Client: What surface does the binder cover?

Consultant: It covers a patch of strands and loops on a cupin domain-containing protein from Kordiimonadales, where aromatic side chains lie among charged ones. The structures and effects I describe are computed predictions, and real binding may differ.

Client: The target sequence is: MIGIEEIARKLQMEPHPEGGFYKRTYCSDVKLEGGKRGTASAIYFILPSGLQSRWHTTDGDELWFWHAGSPLDLLVANAEGKASKTIKLGNDFMGNEVLQFTVPARHWQAARCAGQNANDWTLVSCVVSPEFQFEGFVMAEEGWTPSL

The starting binder, an 87-residue minibinder, is: GGEGEEDEAEKERDRDMLDEIEEEIDKMLEKARKGKHKLDPEEKEELLRELQELKDKAKEVKEAGEFGDEVDKAEERLFWLLYELNK

Predicted structure:
């Protein structure tokens, strides 16, 4: 398996605070009616094994697309931070993995690489529609987790 | 060259992102001053300084009109500061 840092260099990605790397690859020039906000934005995101991203919400739908590496555990919960469940993204679409998943606006989400080895990683794209804005982004405090 | 309209659209998006970054910095400064965080006084002072420096840099980039990778750098720095404030 190619190392995560070699991939990040090739794809010109930036370090992410929670580990791994990301790169914004698309911001739509098509705007929502009556505003400056684009209809979508997209990033590459690569996450190493052993780390979990911070729980967050966005004010747009967030679509996750698995591309390569290990399966990803996509952790989701409803807007109230309850009814948590795990969606496994990966290449085994004939089994128990899906290639893509949509987290509805204002629902909670977090991700972790499901690889069992220290050098494992998962590469995905994340699309937010309407485009990502800090105004609509809510980050949970460190250590916060949703309830069942 | 022949991509002038796309170049102006990109600059407009970059300017809008820097505006949003400045607005988020203002919210973070307010949260930090209200003491809604787990930072000790020295960490708080450093965060306030870094937020102001980033805000000043965003203004400088907008005034210069030469965005390049400065928007990506500012966004990355803002994410790091946001994680610091919410640790």
């Amino acid at each position: 398996m190619i190392g995560i840092e070699e991939i990040a260099r090739k794809l010109q990605m930036e370090p992410h605070p929670e580990g791994g790397f990301y790169k914004r690859t698309y911001c739509s020039d098509v705007k929502l009616e009556g505003g400056k906000r684009g209809t979508a934005s997209a990033i590459y995101f690569i996450l190493p094994s052993g780390l979990q991203s911070r729980w967050h919400t966005t004010d747009g739908d967030e679509l996750w697309f698995w591309h390569a590496g290990s399966p990803l555990d996509l952790l989701v919960a409803n807007a109230e931070g309850k009814a948590s469940k795990t969606i496994k993204l990966g290449n085994d679409f004939m089994g128990n993995e899906v290639l893509q998943f949509t987290v509805p606006a204002r629902h909670w989400q977090a991700a972790r690489c499901a690889g069992q080895n220290a050098n494992d990683w998962t590469l995905v794209s994340c699309v937010v529609s309407p485009e990502f804005q800090f105004e609509g982004f809510v980050m949970a405090e460190e250590g916060w987790t949703p309830s069942l | 060259g022949g991509e002038g309209e796309e170049d102006e659209a990109e600059k407009e998006r970059d300017r809008d992102m820097l505006d949003e970054i400045e607005e988020e910095i203002d919210k973070m400064l307010e949260k930090a001053r209200k003491g809604k965080h787990k930072l000790d006084p020295e960490e708080k002072e450093e965060l306030l300084r870094e937020l102001q420096e980033l805000k000043d840099k965003a203004k400088e980039v907008k005034e210069a009109g030469e965005f390049g990778d400065e928007v990506d750098k500012a966004e990355e720095r803002l994410f790091w500061l946001l994680y610091e404030l919410n640790k």

What happens with F to I at position 79?

Consultant: That is expected to reduce affinity greatly. F79, on the binder's third helix, nestles against the target's F132, F134 and F137. Isoleucine leaves no reliable binding arrangement, perhaps because it cannot replace a broad ring among those aromatics.

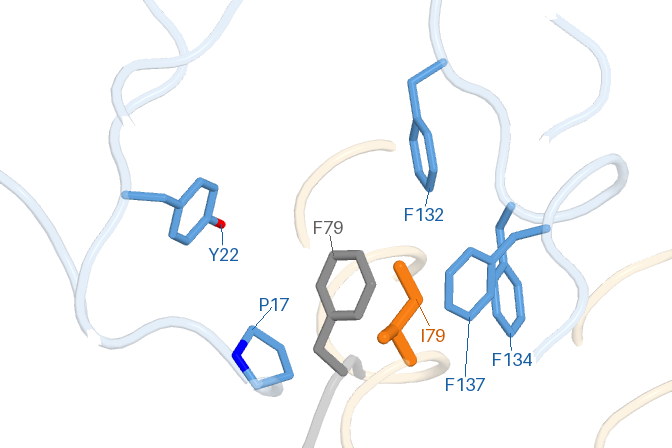
F to I at position 79 near target F132, F134 and F137, with the old side chain gray, the new orange and target residues blue. Each close-up shows one of several predicted models, with close polar atoms joined by dashes; only those that persist from model to model count as bonds in the text.

Client: And E to P at position 24?

Consultant: Expect a large reduction in affinity. E24, in the binder's first helix, rests against target F134. With proline the placement becomes uncertain, probably because it disrupts that helix.

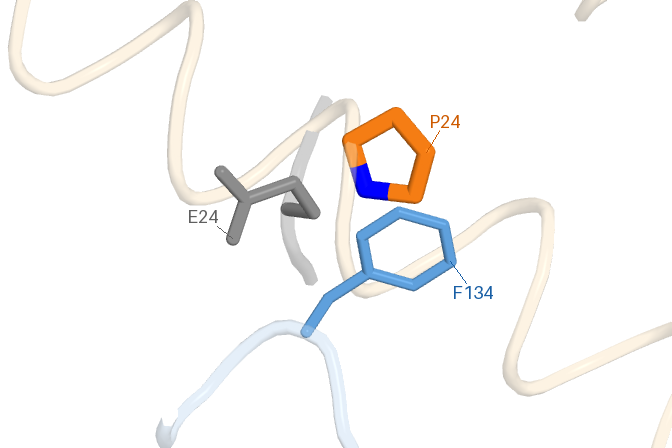
E to P at position 24, overlaid on the earlier pose beside target F134.

Client: What about A to L at position 9, E to K at 76, L to I at 78 and N to E at 86?

Consultant: This variant is expected to reduce affinity sharply. Originally, binder L78 touches target F134, and binder N86 makes backbone hydrogen bonds with target R54 and E142. No dependable complex emerges, and no single substitution can be blamed.

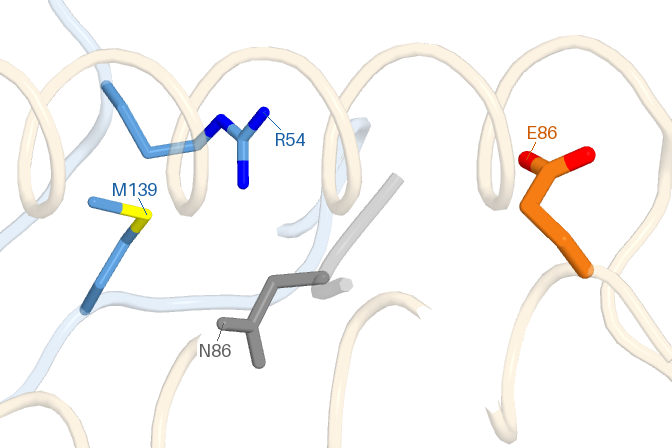
N to E at position 86, overlaid on the earlier pose near target R54 and M139.

Client: E to M at position 76?

Consultant: Predicted affinity is essentially unchanged. Methionine removes a negative charge near target E14 and lies against E14 and Y22, but that apparently isn't enough. The starting design remains the running best.

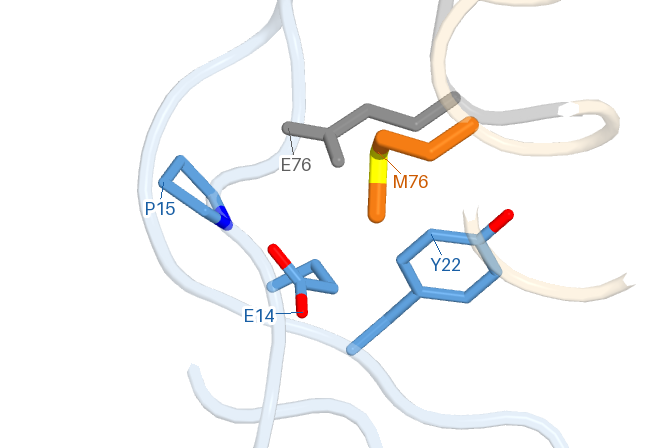
E to M at position 76, with target E14, P15 and Y22.

Client: E to R at position 23?

Consultant: This is expected to enhance affinity, and it becomes the running best. The glutamate, on the first helix, has no stable target contact, while arginine grazes target E135. The contact is faint, so a more favorable charge near that acidic loop residue may be the explanation.

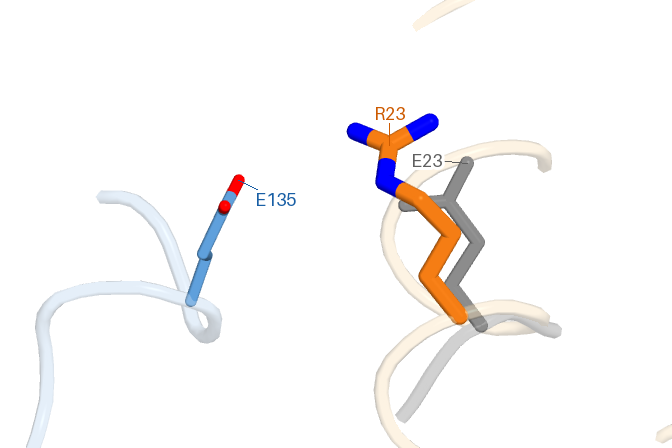
E to R at position 23, with target E135.

Client: E to Q at position 10, E to R at 76 and L to M at 82?

Consultant: Together they are expected to enhance affinity, and all are carried forward. Binder R76 replaces repulsion from target E14 with a salt bridge. Residue 82 shifts from target F137 and M139 to F134 and F137, while binder Q10 stays off the interface. The charge reversal is a plausible contributor, though it isn't isolated.

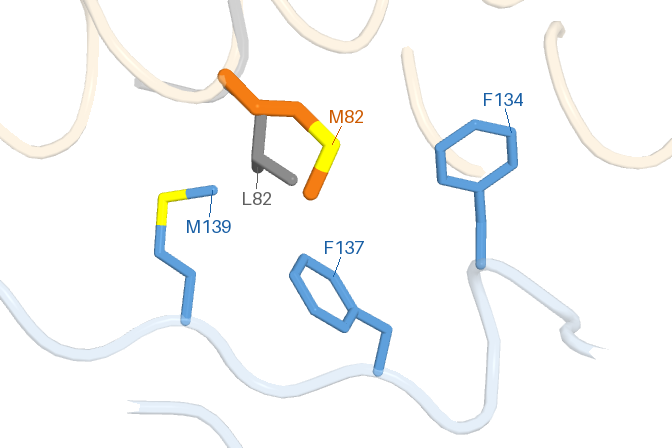
L to M at position 82, with target F134, F137 and M139.

Client: L to Y at position 78?

Consultant: Affinity is expected to fall. Both side chains meet target F134, but binder Y83 loses target R54 and binder N86 loses its hydrogen bond to target E142. The larger ring may displace the third helix in this design.

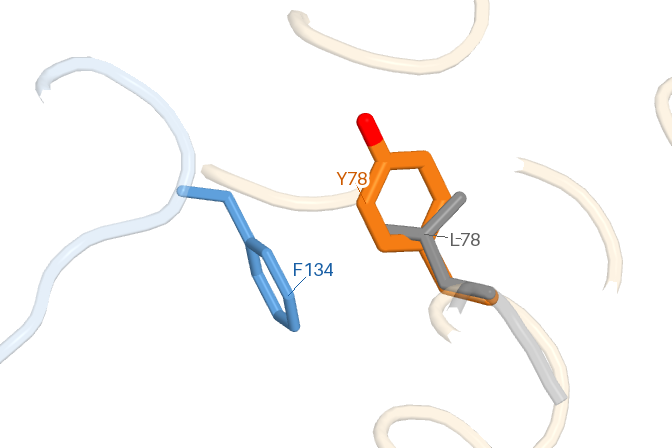
L to Y at position 78, with target F134.

Client: E to L at position 20, K to R at 27, D to F at 72 and F to Y at 79?

Consultant: A steep drop in affinity is expected. Binder F72 reaches target E14 and Y22, and binder Y79 reaches H16 and P17. However, leucine cannot make binder E20's hydrogen bonds to the target backbone at F134 and E135. That loss may matter, though the substitutions can't be separated.

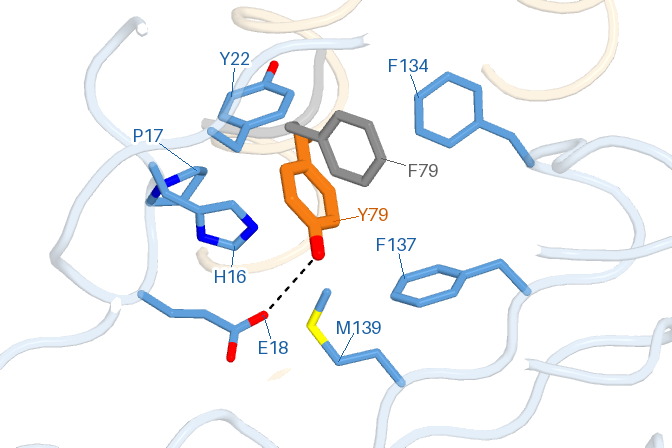
F to Y at position 79, with target H16, P17, F134 and F137.

Client: E to D at position 20?

Consultant: It is expected to reduce affinity severely. Aspartate keeps the charge but is one carbon shorter, and the binder finds no convincing position. In this setting it may struggle to reach the target backbone.

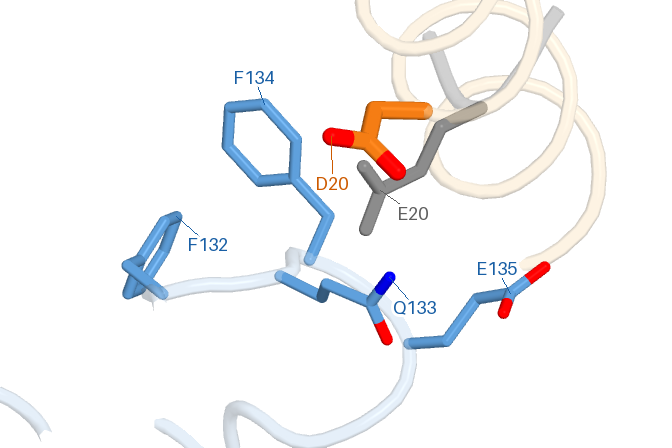
E to D at position 20, overlaid on the earlier pose near target Q133, F134 and E135.

Client: A to K at position 9?

Consultant: No appreciable change in affinity is expected. Neither side chain at this first-helix position holds a lasting target contact, and the running best stands.

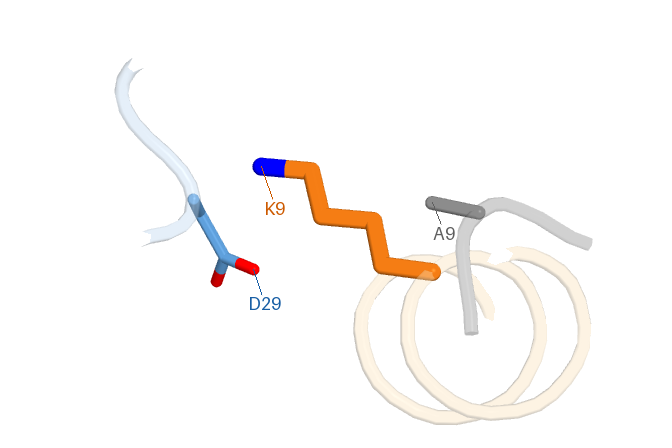
A to K at position 9, with target D29.

Client: G to S at position 1, A to K at 9, E to D at 20 and E to A at 24?

Consultant: This combination is expected to enhance affinity and becomes the running best. Binder D20 now makes the backbone hydrogen bonds to target F134 and E135, binder A24 rests on F134, and binder R23 and K27 engage E135. Binder K9 brushes target D29, while S1 contacts nothing. Since aspartate alone fares poorly, context matters: perhaps the small alanine lets the helix settle within its reach.

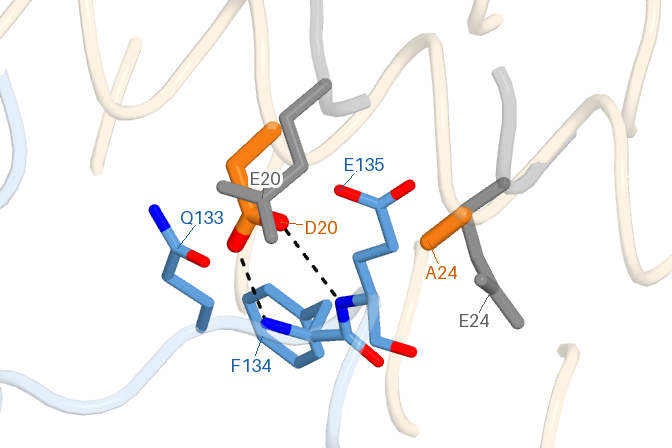
E to D at position 20 and E to A at 24, with target Q133, F134 and E135.

Client: D to Y at position 20, N to H at 86 and K to E at 87?

Consultant: These are expected to reduce affinity greatly. Binder Y20 keeps the hydrogen bond to target F134 but loses the one to E135, and binder R23 loses its E135 salt bridge. Binder H86 gives up the bonds to target R54 and E142. Either region could be responsible.

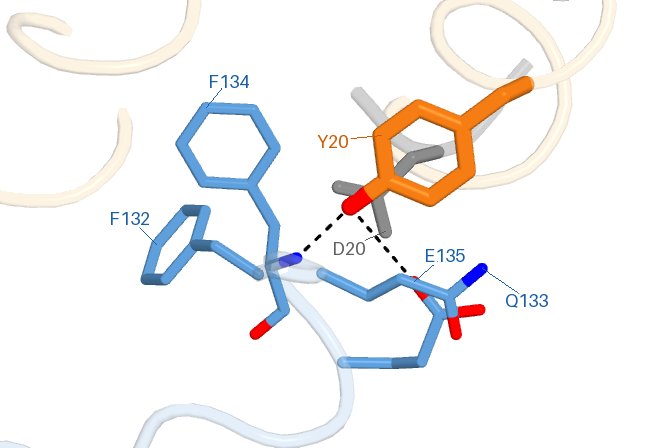
D to Y at position 20, with target Q133, F134 and E135.

Client: R to K at position 13, L to Y at 78, W to T at 80 and Y to L at 83?

Consultant: Expected affinity stays about level, so none is kept. Binder K13 preserves the salt bridge to target D29. The smaller T80 only skims target P17, and L83 lets go of H16 and R54. Meanwhile binder F79 moves from target Y22 and F134 toward H16, E18 and M139, so gains and losses may cancel.

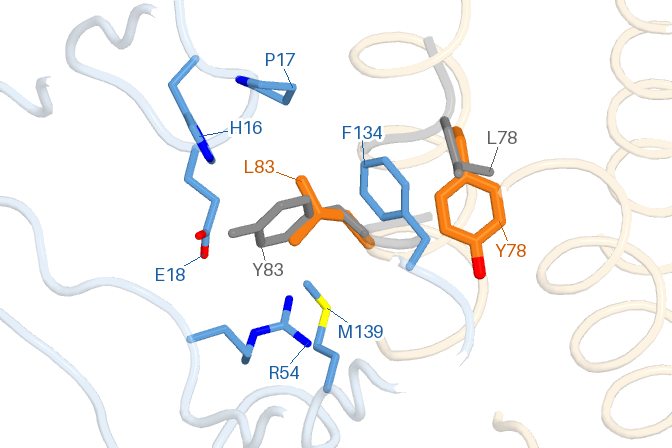
Y to L at position 83 and L to Y at 78, with target P17, E18, F134 and M139.

Client: E to D at position 6, R to K at 13, R to H at 76 and L to P at 78?

Consultant: The prediction is reduced affinity. Binder H76 hydrogen-bonds to target Y22 but lacks arginine's salt bridge to E14. Binder P78 still touches target F134, yet may distort the helix, and nearby binder E75 loses its salt bridge to target R24.

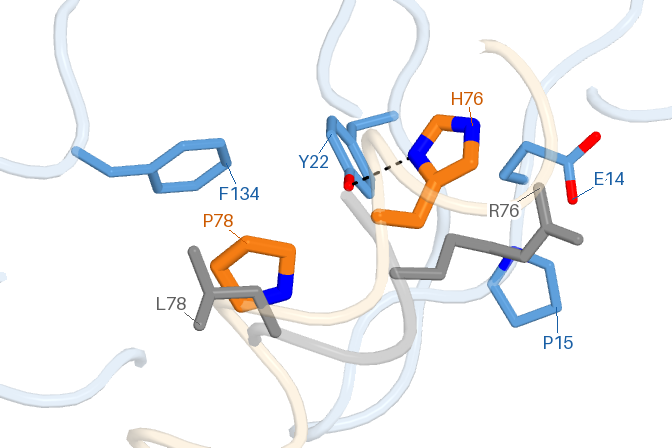
R to H at position 76 and L to P at 78, with target E14, Y22 and F134.

Client: D to Y at position 20, F to N at 79 and M to I at 82?

Consultant: Affinity is expected to drop substantially. The binder sits differently, with Y20 and I82 out of contact. Its N79 hydrogen-bonds to target H16 and E18, which apparently cannot make up for leaving F134 and F137.

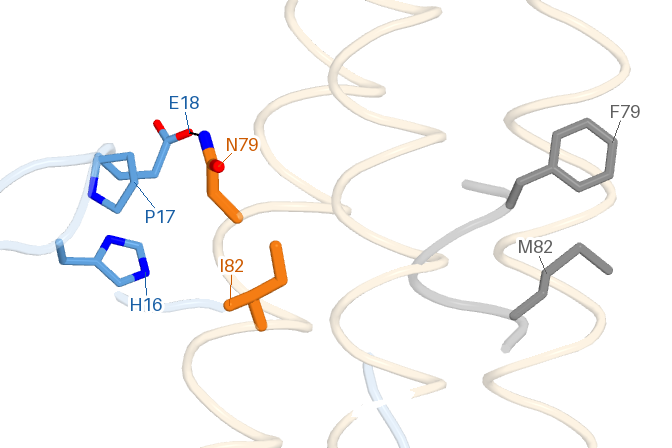
F to N at position 79 and M to I at 82, with the old binder overlaid on the new pose near target H16, P17 and E18.

Client: E to P at position 12 and K to F at 87?

Consultant: The pair is expected to reduce affinity markedly. Binder position 12 makes no target contact, but proline could bend the first helix. The terminal F87 only brushes target M139 and A140, and neighboring binder N86 loses target R54 and M139.

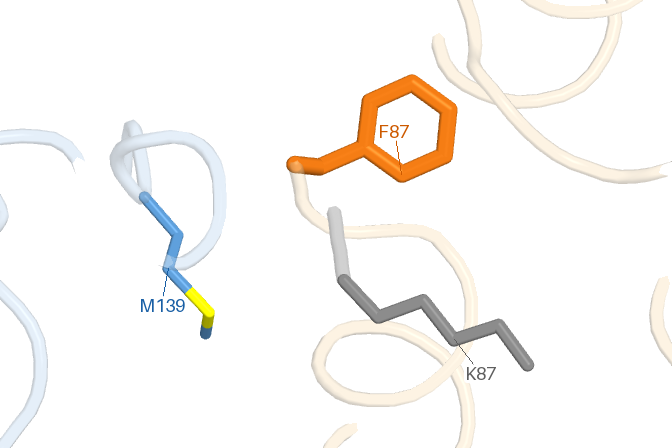
K to F at position 87, with the old binder overlaid on the new pose near target M139.

Client: F to Y at position 79 and Y to L at 83?

Consultant: They are expected to enhance affinity, giving a new running best. Binder Y79 keeps target P17 and F137, trades Y22 and F134 for H16, E18 and M139, and hydrogen-bonds to E18. Binder L83 retains just target E18 and M139. Leucine may make room for the tyrosine one helical turn away, though neither is tested alone.

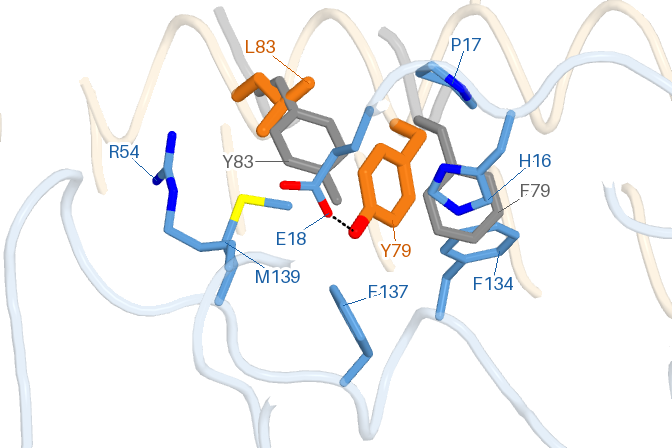
F to Y at position 79 and Y to L at 83, with target H16, P17, E18, F137 and M139.

Client: D to W at position 20, A to E at 24, R to Y at 76 and Y to F at 79?

Consultant: A large loss of affinity is expected, with no trustworthy binding arrangement. The variant adds bulk beside target F134 and removes the groups that pair with target E14 and E18. Any of these could contribute.

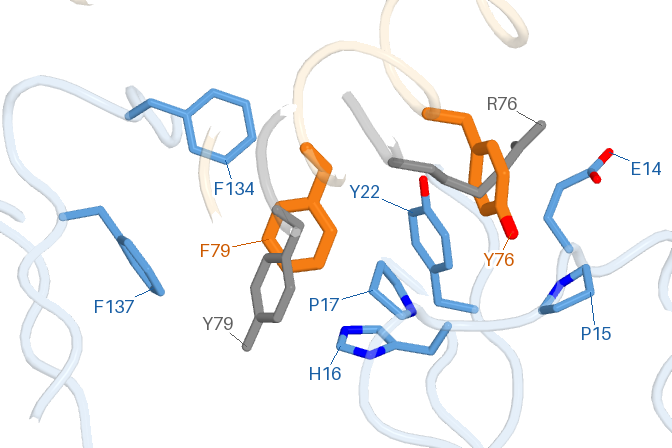
Y to F at position 79 and R to Y at 76, with target E14, H16, P17 and Y22.

Client: Which design is best overall?

Consultant: The variant that introduces Y79 with L83, whose predicted affinity is far above the starting design's. Its sequence is: SGEGEEDEKQKERDRDMLDDIERAIDKMLEKARKGKHKLDPEEKEELLRELQELKDKAKEVKEAGEFGDEVDKAERRLYWLMLELNK

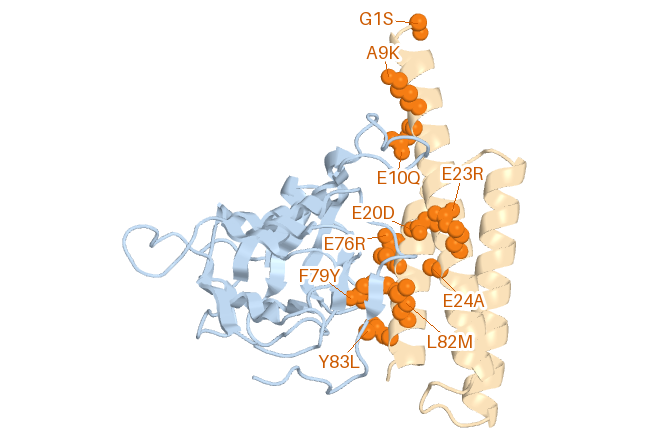
The final complex, with the target pale blue, the binder pale orange and side chains that differ from the start as orange spheres.

Client: So what does this target want from a binder?

Consultant: The predictions favor nonpolar cover for target F134, F137 and M139, supplied by binder I21, A24, L78, M82 and L83. Binder position 79 favors an aromatic ring, best as tyrosine bonding to target E18, with leucine at 83. Position 20 favors an acid that reaches the target backbone at F134 and E135: glutamate, or aspartate in the combination that includes A24. Binder N86 holds target R54 and E142 through backbone bonds.

Around that core, they favor complementary charges: binder R23 at target E135, R76 at E14, K9 and R13 at D29, and E75 at R24. They disfavor proline within the helices, bulky hydrophobic residues at 20 and nonaromatic residues at 79, and they suggest judging each substitution together with its neighbors.